# Side-chain swaps in a minibinder against an ACT domain-containing protein

The target is an ACT domain-containing protein from Bacillota.

Target sequence: MLVKQLSVFMENRPGRLYKLTHALGKEGIDFVTLSIADTKDFGIVRFIARDNERAFEILKNEGFTVGITELIGVEVADKPNALAEVVALMEQENINIEYLYSFVLTNHNTAKILMRVNDTERAVKILEQKGIKLLSEKIL

Starting binder sequence: HKDELRRDVKAIVKNLRKVMSDKDIQDVIAFGQSGNYTQKDTEKEFPGTLAKLSPIAKELVYYLVPALNALNQ

Predicted structure:
Amino acid sequence: MLVKQLSVFMENRPGRLYKLTHALGKEGIDFVTLSIADTKDFGIVRFIARDNERAFEILKNEGFTVGITELIGVEVADKPNALAEVVALMEQENINIEYLYSFVLTNHNTAKILMRVNDTERAVKILEQKGIKLLSEKIL
Amino acid sequence: HKDELRRDVKAIVKNLRKVMSDKDIQDVIAFGQSGNYTQKDTEKEFPGTLAKLSPIAKELVYYLVPALNALNQ
Repeated sequence: MLVKQLSVFMENRPGRLYKLTHALGKEGIDFVTLSIADTKDFGIVRFIARDNERAFEILKNEGFTVGITELIGVEVADKPNALAEVVALMEQENINIEYLYSFVLTNHNTAKILMRVNDTERAVKILEQKGIKLLSEKIL
Repeated sequence: HKDELRRDVKAIVKNLRKVMSDKDIQDVIAFGQSGNYTQKDTEKEFPGTLAKLSPIAKELVYYLVPALNALNQ
């Protein structure tokens, strides 16, 4: 049960993020969520689109440096402890969380957490054993 | 649109030189030019090199490989 994330390398120069969002917006691509990892010299735009396959092809054809990464998606109660419990479980099992981000739908009492870990297959098994709800692109 | 991809490759290599040897970068470049490889393929080829890198630096290697293949097309 994995969620496919798109990511785009962006050198820190004017207009690149605008060009990315314009290219997808022009084609009617809807973003589910987006997060930017930023350094001094470059950024990585991480996102999920409603139509990832089409978004990937659009960006590839526009000359963007685009990758696909499989993330673990979990749904938890929208409460302060819920994120901490997932993070604690990964720590207890010696699984490194390389990054994560989350979002909440206003009409729901749950949060969606997307994370990249260093041992995806073992993390999935542990989360399933604990009865934590795993997400797919279909559920998003 | 290959001009933007070449620019990105140059920027990626410049940043990787801060944390990787020129030999290791050259090996990754040769790998990317030789075929259309996934992230998993790259992890299998360079496990020792990647183990030394931060998560962000690993991602740069993962971008570089398919970008080099695309420029070689």

All structures and changes in binding described here are computed predictions, not laboratory measurements.

## 1. Glu4Met

What does methionine do at position 4, in the binder's first helix?

Predicted binding is essentially unchanged. Glu4 forms salt bridges with target Arg13 and Arg16, whereas Met4 rests against target Arg16, Gly63 and Phe64. The binder's Asp8 now pairs with Arg16, so the gains plausibly offset the losses. The starting design remains the parent, the design on which the next swap is made.

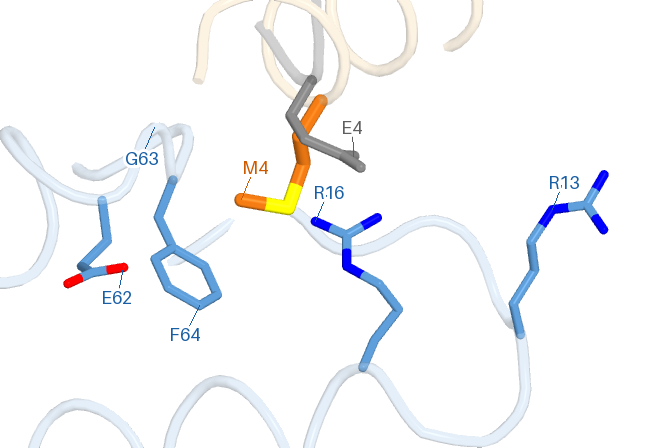
Glu4Met, with the old side chain in gray, the new one in orange, and target residues including Arg13, Arg16 and Phe64 in blue. Each close-up shows one of several predicted models, with close polar atoms joined by dashes; the text follows the consensus of the predictions, so the two can differ.

## 2. Glu4Ser/Asp8Gln

Can two neutral polar residues stand in for two acids in helix 1?

The variant scores below the parent. Ser4 trades two salt bridges for a hydrogen bond to the backbone of target Gly63. Gln8 hydrogen-bonds to target Gly63 and Thr65 but lacks Asp8's packing against target Phe9 and Thr65. Binder His1 also loses a hydrogen bond. The new bonds apparently fail to repay these losses, though neither swap can be blamed alone.

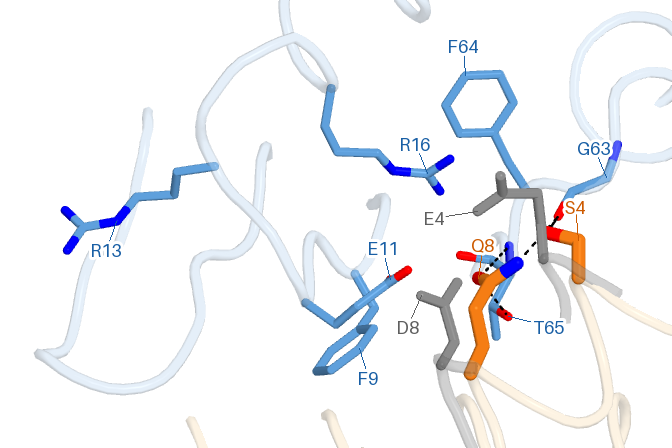
Glu4Ser/Asp8Gln near target Phe9, Arg13, Arg16, Gly63 and Thr65.

## 3. Asp8Phe

How does the binder fare with an aromatic ring at position 8?

Predicted binding is sharply reduced. Asp8 sits against target Phe9 and Thr65 and hydrogen-bonds to the threonine. The variant cannot be placed reliably on the target, so its contacts are unknown, but phenylalanine's side chain cannot make that bond and may be too large.

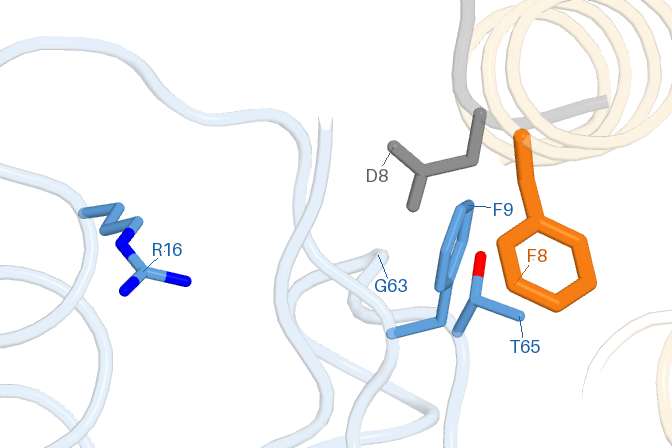
Asp8Phe with target Phe9, Arg16 and Thr65.

## 4. His1Asn

Does it matter if asparagine replaces the binder's N-terminal histidine?

The variant scores about level with the parent. His1 touches target Glu62 and Gly63 and hydrogen-bonds to the Glu62 backbone, while Asn1 only grazes that stretch. These contacts from the terminal loop seem to contribute little, and the parent is kept.

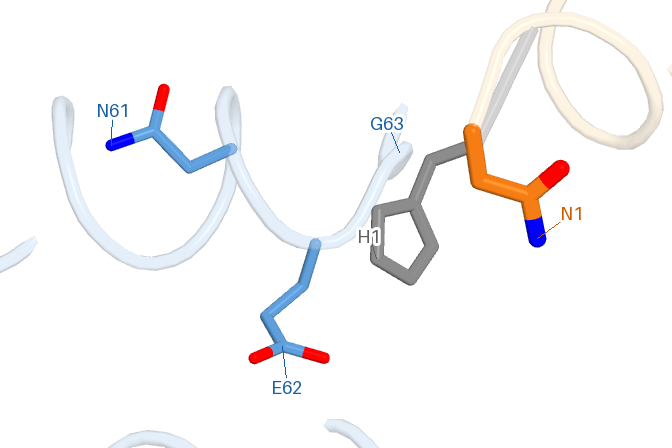
His1Asn beside target Asn61, Glu62 and Gly63.

## 5. Glu59His

What follows when Glu59, in the binder's fifth helix, becomes histidine?

The variant is expected to be a much weaker binder. Glu59 lies against target Ile44 and forms a salt bridge with target Arg46. No dependable bound structure emerges with His59, but losing the negative charge opposite the arginine is a likely cause.

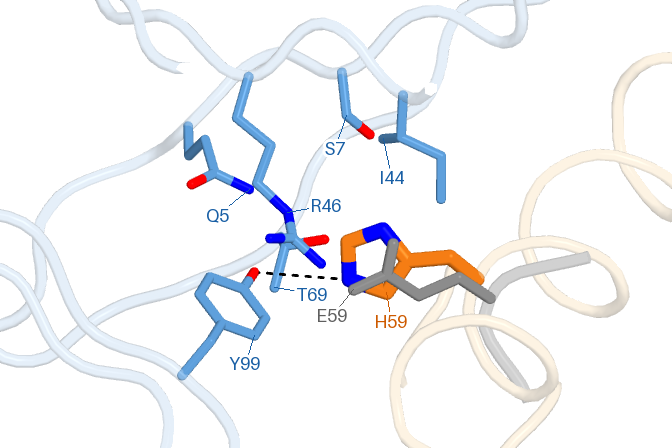
Glu59His with target Ile44, Arg46 and Tyr99.

## 6. Asp8Trp

How does tryptophan, a ring that can donate a hydrogen bond, do at binder position 8?

It scores far below the parent. Asp8's contacts with target Phe9 and Thr65 give way to an arrangement too uncertain to interpret. As with phenylalanine, the bulk, the missing carboxylate or both may be responsible.

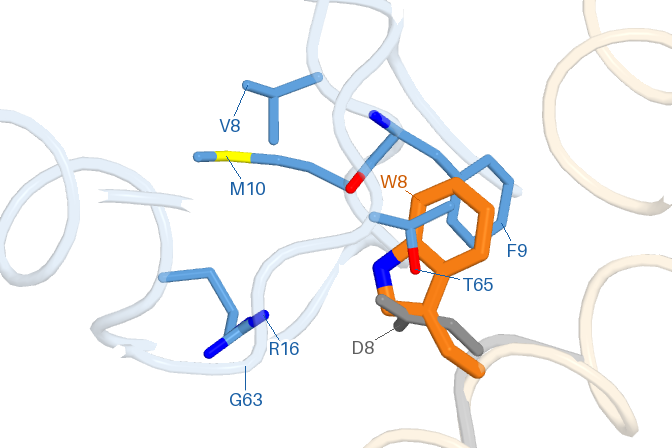
Asp8Trp laid onto the parent's pose, near target Phe9, Arg16 and Thr65.

## 7. Asp8Thr/Lys18Tyr

What about a small polar residue at position 8, with tyrosine farther along helix 1?

The pair is predicted to diminish binding greatly. It removes both the carboxylate that bonds to target Thr65 and the amine that pairs with target Asp41, and neither new residue can be located with confidence. Threonine is close to aspartate in size, so bulk at position 8 is an unlikely cause, but the two swaps' effects cannot be separated.

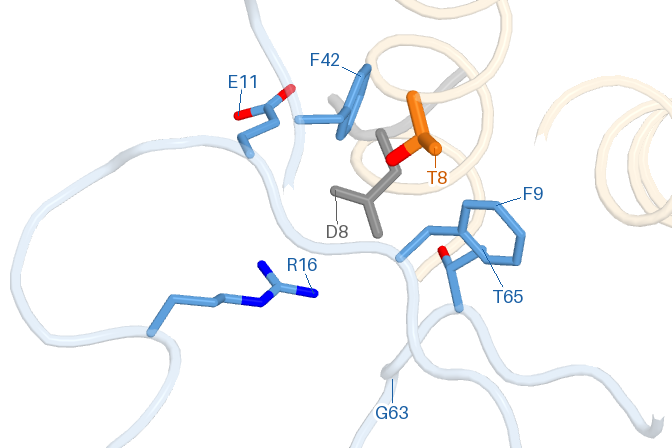
The Asp8Thr swap with target Phe9, Glu11, Arg16 and Thr65.

## 8. Lys18Phe

What happens when only the binder's Lys18 becomes aromatic?

The variant is predicted to bind more weakly. Lys18 forms a salt bridge with Asp41 in a target loop. Where Phe18 would sit is unclear, but an uncharged ring cannot replace that pairing, which suggests the positive charge is useful.

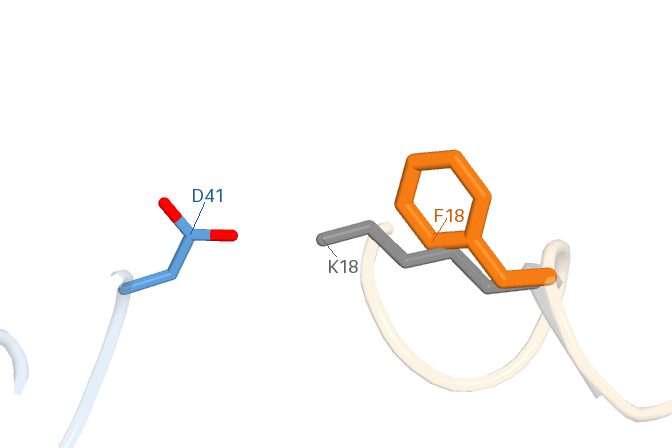
Lys18Phe beside target Asp41.

## 9. Leu60His/Tyr63Arg

How does helix 5 respond to two more polar side chains?

Predicted binding is reduced. His60 keeps leucine's contacts with target Phe9 and Phe42, reaches target Ile44 and hydrogen-bonds to the backbone of target Gly43. Arg63 retains tyrosine's hydrogen bond to target Ser7 but leaves Phe9 and Ile44, lying along target Thr65 to Gly67. Although polar contacts also form elsewhere, placing polar groups over this hydrophobic patch probably costs more than it returns. Either swap could be responsible.

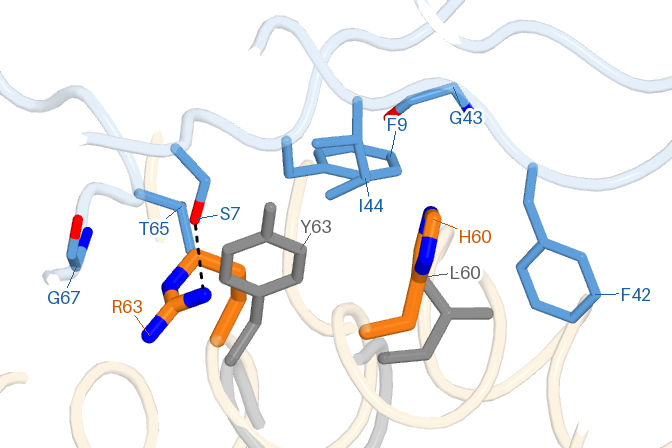
Leu60His/Tyr63Arg with target Ser7, Phe9, Phe42, Ile44 and Thr65.

## 10. Pro66Ala

What comes of replacing the proline at position 66 of helix 5 with alanine?

Predicted binding is greatly improved. Pro66 has no consistent contact with the target, and Ala66 only brushes target Thr65 and Val66, so direct contacts do not explain the gain. Proline lacks the amide hydrogen used in helical hydrogen bonds, and alanine may let this interface helix settle into a better shape. The variant becomes the parent.

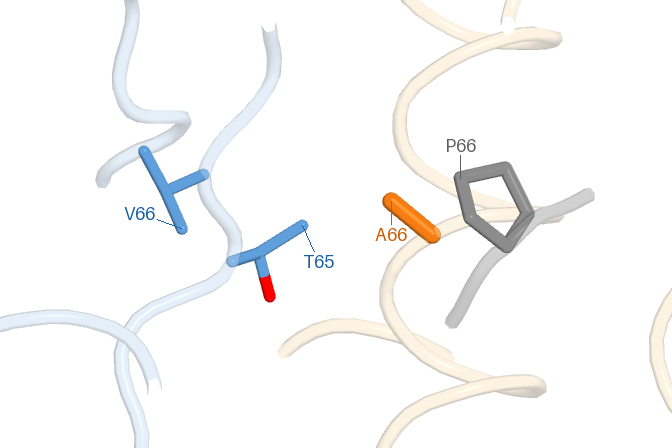
Pro66Ala near target Thr65 and Val66.

## 11. Glu4Met/Gln39Glu

What if methionine returns at position 4, together with an acid in helix 3?

The combination is predicted to boost binding. Met4 again exchanges its predecessor's salt bridges for packing against target Arg16, Gly63 and Phe64, while binder Asp8 pairs with Arg16. Glu39 keeps glutamine's hydrogen bond to target Thr69, packs against that residue and adds a salt bridge to target Arg116. Glu4Met made little difference earlier, but on another parent, so neither swap earns sole credit. Both are carried forward.

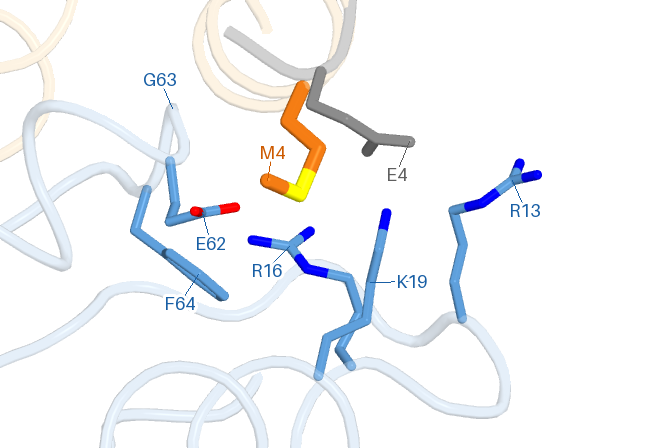
The Glu4Met swap with target Arg13, Arg16, Gly63 and Phe64.

## 12. Asp8Ile

Does a branched hydrocarbon suit position 8 in this parent?

The variant is predicted to bind far more weakly. Asp8, although near the like-charged target Glu11, now has a salt bridge to target Arg16 as well as its hydrogen bond to target Thr65. Isoleucine's placement is unresolved, but it can supply neither interaction, which points to a need for the short acid.

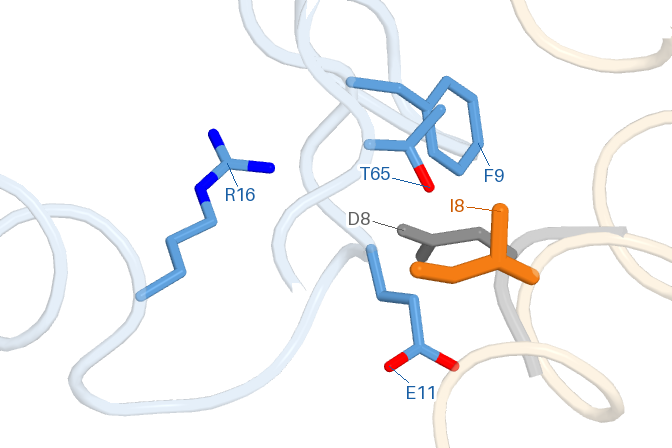
Asp8Ile among target Phe9, Glu11, Arg16 and Thr65.

## 13. Tyr63Leu

How does leucine compare with tyrosine at position 63 of helix 5?

Leucine scores above the parent. It gives up the hydrogen bond to target Ser7 yet still packs against target Ser7, Phe9, Ile44 and Thr65, and adds Val66. Binder Glu59 also gains a hydrogen bond to target Tyr99. Nonpolar fit against these strands seems to matter more than tyrosine's hydroxyl. This variant is the new parent.

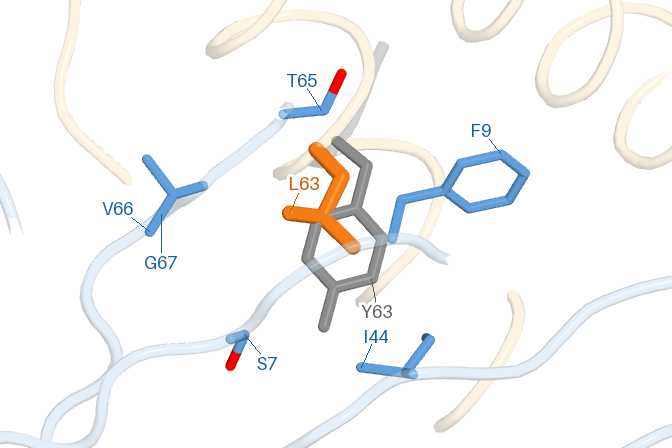
Tyr63Leu with target Ser7, Phe9, Ile44, Thr65 and Val66.

## 14. Ile56Phe/Leu63Val

What results from enlarging one hydrophobic residue in helix 5 and shrinking another?

The expected result is a weaker binder. Ile56 touches target Phe42, and Phe56 extends to target Ala37, Thr39 and Ile44 as well. Val63 keeps target Phe9 and Ile44 but no longer reaches Ser7, Thr65 or Val66, and binder Glu59 loses contact with Ile44. Valine may be too short, or the ring may disturb its neighbors; this pair cannot distinguish the two.

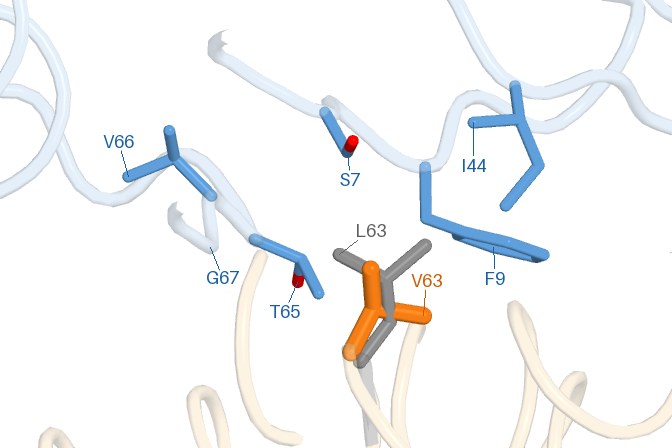
The Leu63Val swap with target Ser7, Phe9, Ile44, Thr65 and Val66.

## 15. His1Asn/Glu39Gln

What happens if binder position 39 reverts to glutamine while position 1 becomes asparagine?

Predicted binding stays about the same. Asn1 loses histidine's contact with target Glu62 and only skims Gly63. Gln39 keeps the hydrogen bond and packing with target Thr69 but lacks the salt bridge to target Arg116. That bridge therefore looks dispensable, and is a doubtful explanation for variant 11's gain. The parent is retained.

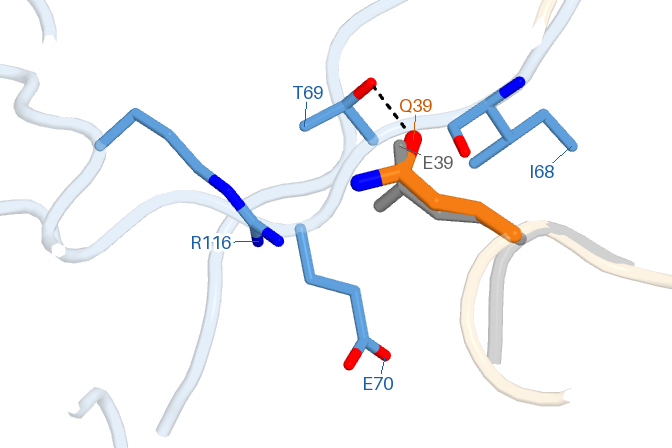
The Glu39Gln swap near target Thr69, Glu70 and Arg116.

## 16. Leu60Phe

How does a larger, aromatic side chain fare at position 60 of helix 5?

The swap is predicted to diminish binding. Phe60 keeps leucine's contacts with target Phe9 and Phe42 and adds target Thr39 and Ile44. However, binder Lys18, Ile56 and Glu59 lose their respective links to target Asp41, Phe42 and Tyr99. The ring may make room for itself at the expense of the surrounding interface.

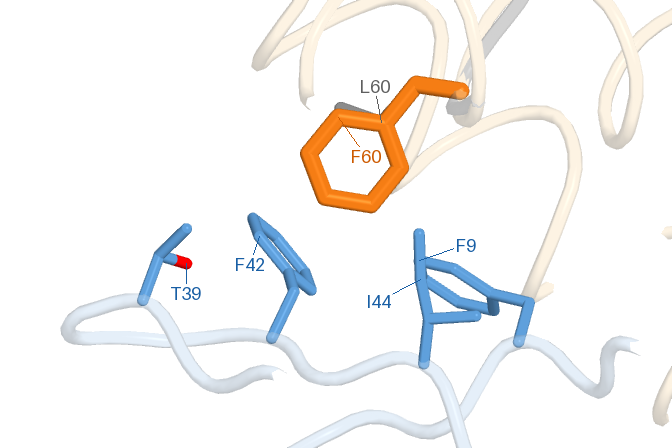
Leu60Phe among target Phe9, Thr39, Phe42 and Ile44.

## 17. Ala11Lys

What does a positive charge do at position 11 of helix 1?

It leaves predicted binding essentially unchanged. Ala11 touches target Phe9 and Glu11. Lys11 keeps only the Phe9 contact and forms no salt bridge with the glutamate, showing that a nearby opposite charge does not guarantee a pairing. The parent keeps alanine.

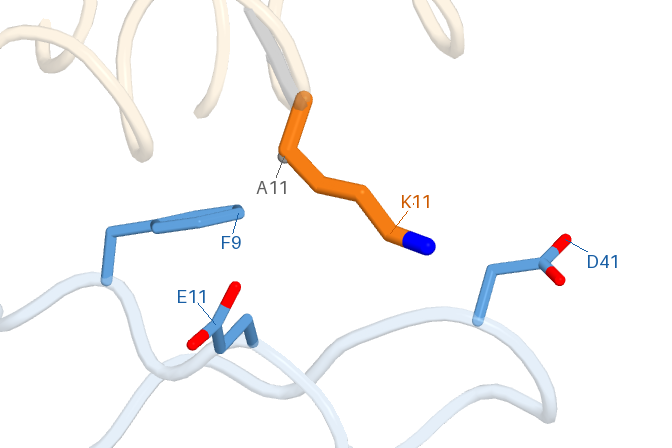
Ala11Lys with target Phe9, Glu11 and Asp41.

## 18. Leu5Tyr/Glu59Tyr

What is the effect of placing a tyrosine in each of helices 1 and 5?

The variant scores below the parent. Tyr5 keeps leucine's contact with target Gly63 and bonds to the backbone of target Lys60, but leaves Thr65. Tyr59 hydrogen-bonds to target Glu98 and Arg116 and leans on Tyr99, giving up glutamate's contacts with target Ile44 and Arg46. Losing the Arg46 salt bridge is a plausible cause, consistent with Glu59His, though Leu5Tyr may contribute.

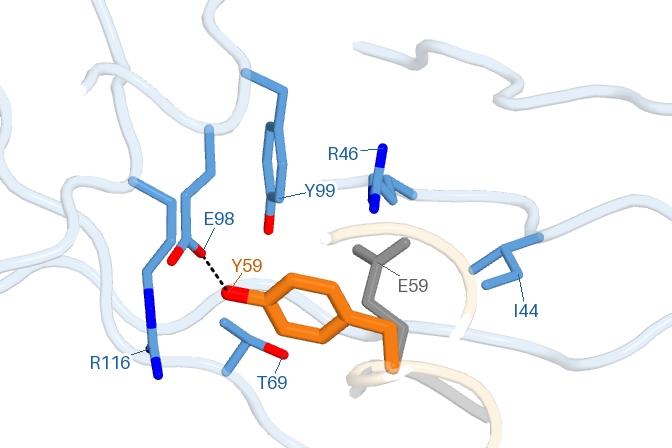
The Glu59Tyr swap with target Ile44, Arg46, Glu98, Tyr99 and Arg116.

## The best design and what the target wants

The best design is variant 13, which carries Glu4Met/Gln39Glu/Tyr63Leu/Pro66Ala and is predicted to bind far more tightly than the starting binder.

Final sequence: HKDMLRRDVKAIVKNLRKVMSDKDIQDVIAFGQSGNYTEKDTEKEFPGTLAKLSPIAKELVYLLVAALNALNQ

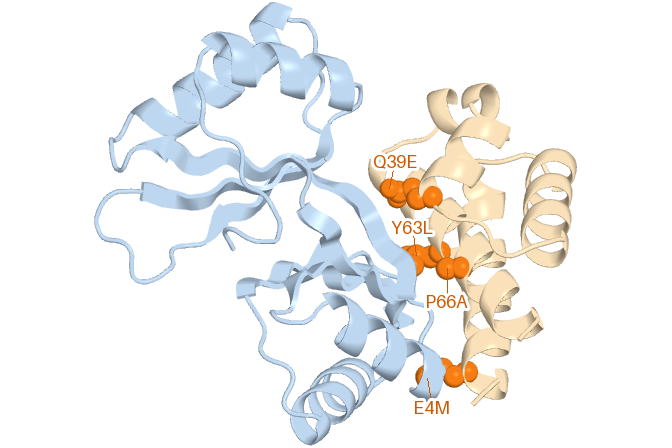
The final complex, with the target in pale blue, the binder in pale orange and the side chains that differ from the start as orange spheres.

The predictions favor medium-sized aliphatic side chains over the target's Phe9, Phe42 and Ile44. Binder Leu60 and Leu63 fill this role, alongside Ile12 and Ile56. They also strongly favor alanine over proline at binder position 66, probably because it suits the helix.

Around that core, they favor a short acid at binder position 8 for target Thr65 and Arg16, glutamate at 59 for target Arg46, and lysine at 18 for target Asp41. Binder Met4 and Glu39 help when introduced together, although the charge at 39 appears optional, and positions 1 and 11 tolerate the swaps tried.

The predictions argue against replacing the binder's Asp8, Lys18 or Glu59, putting a ring at position 60, or making the core more polar. Extra contacts at one position are a poor guide when they displace established ones elsewhere.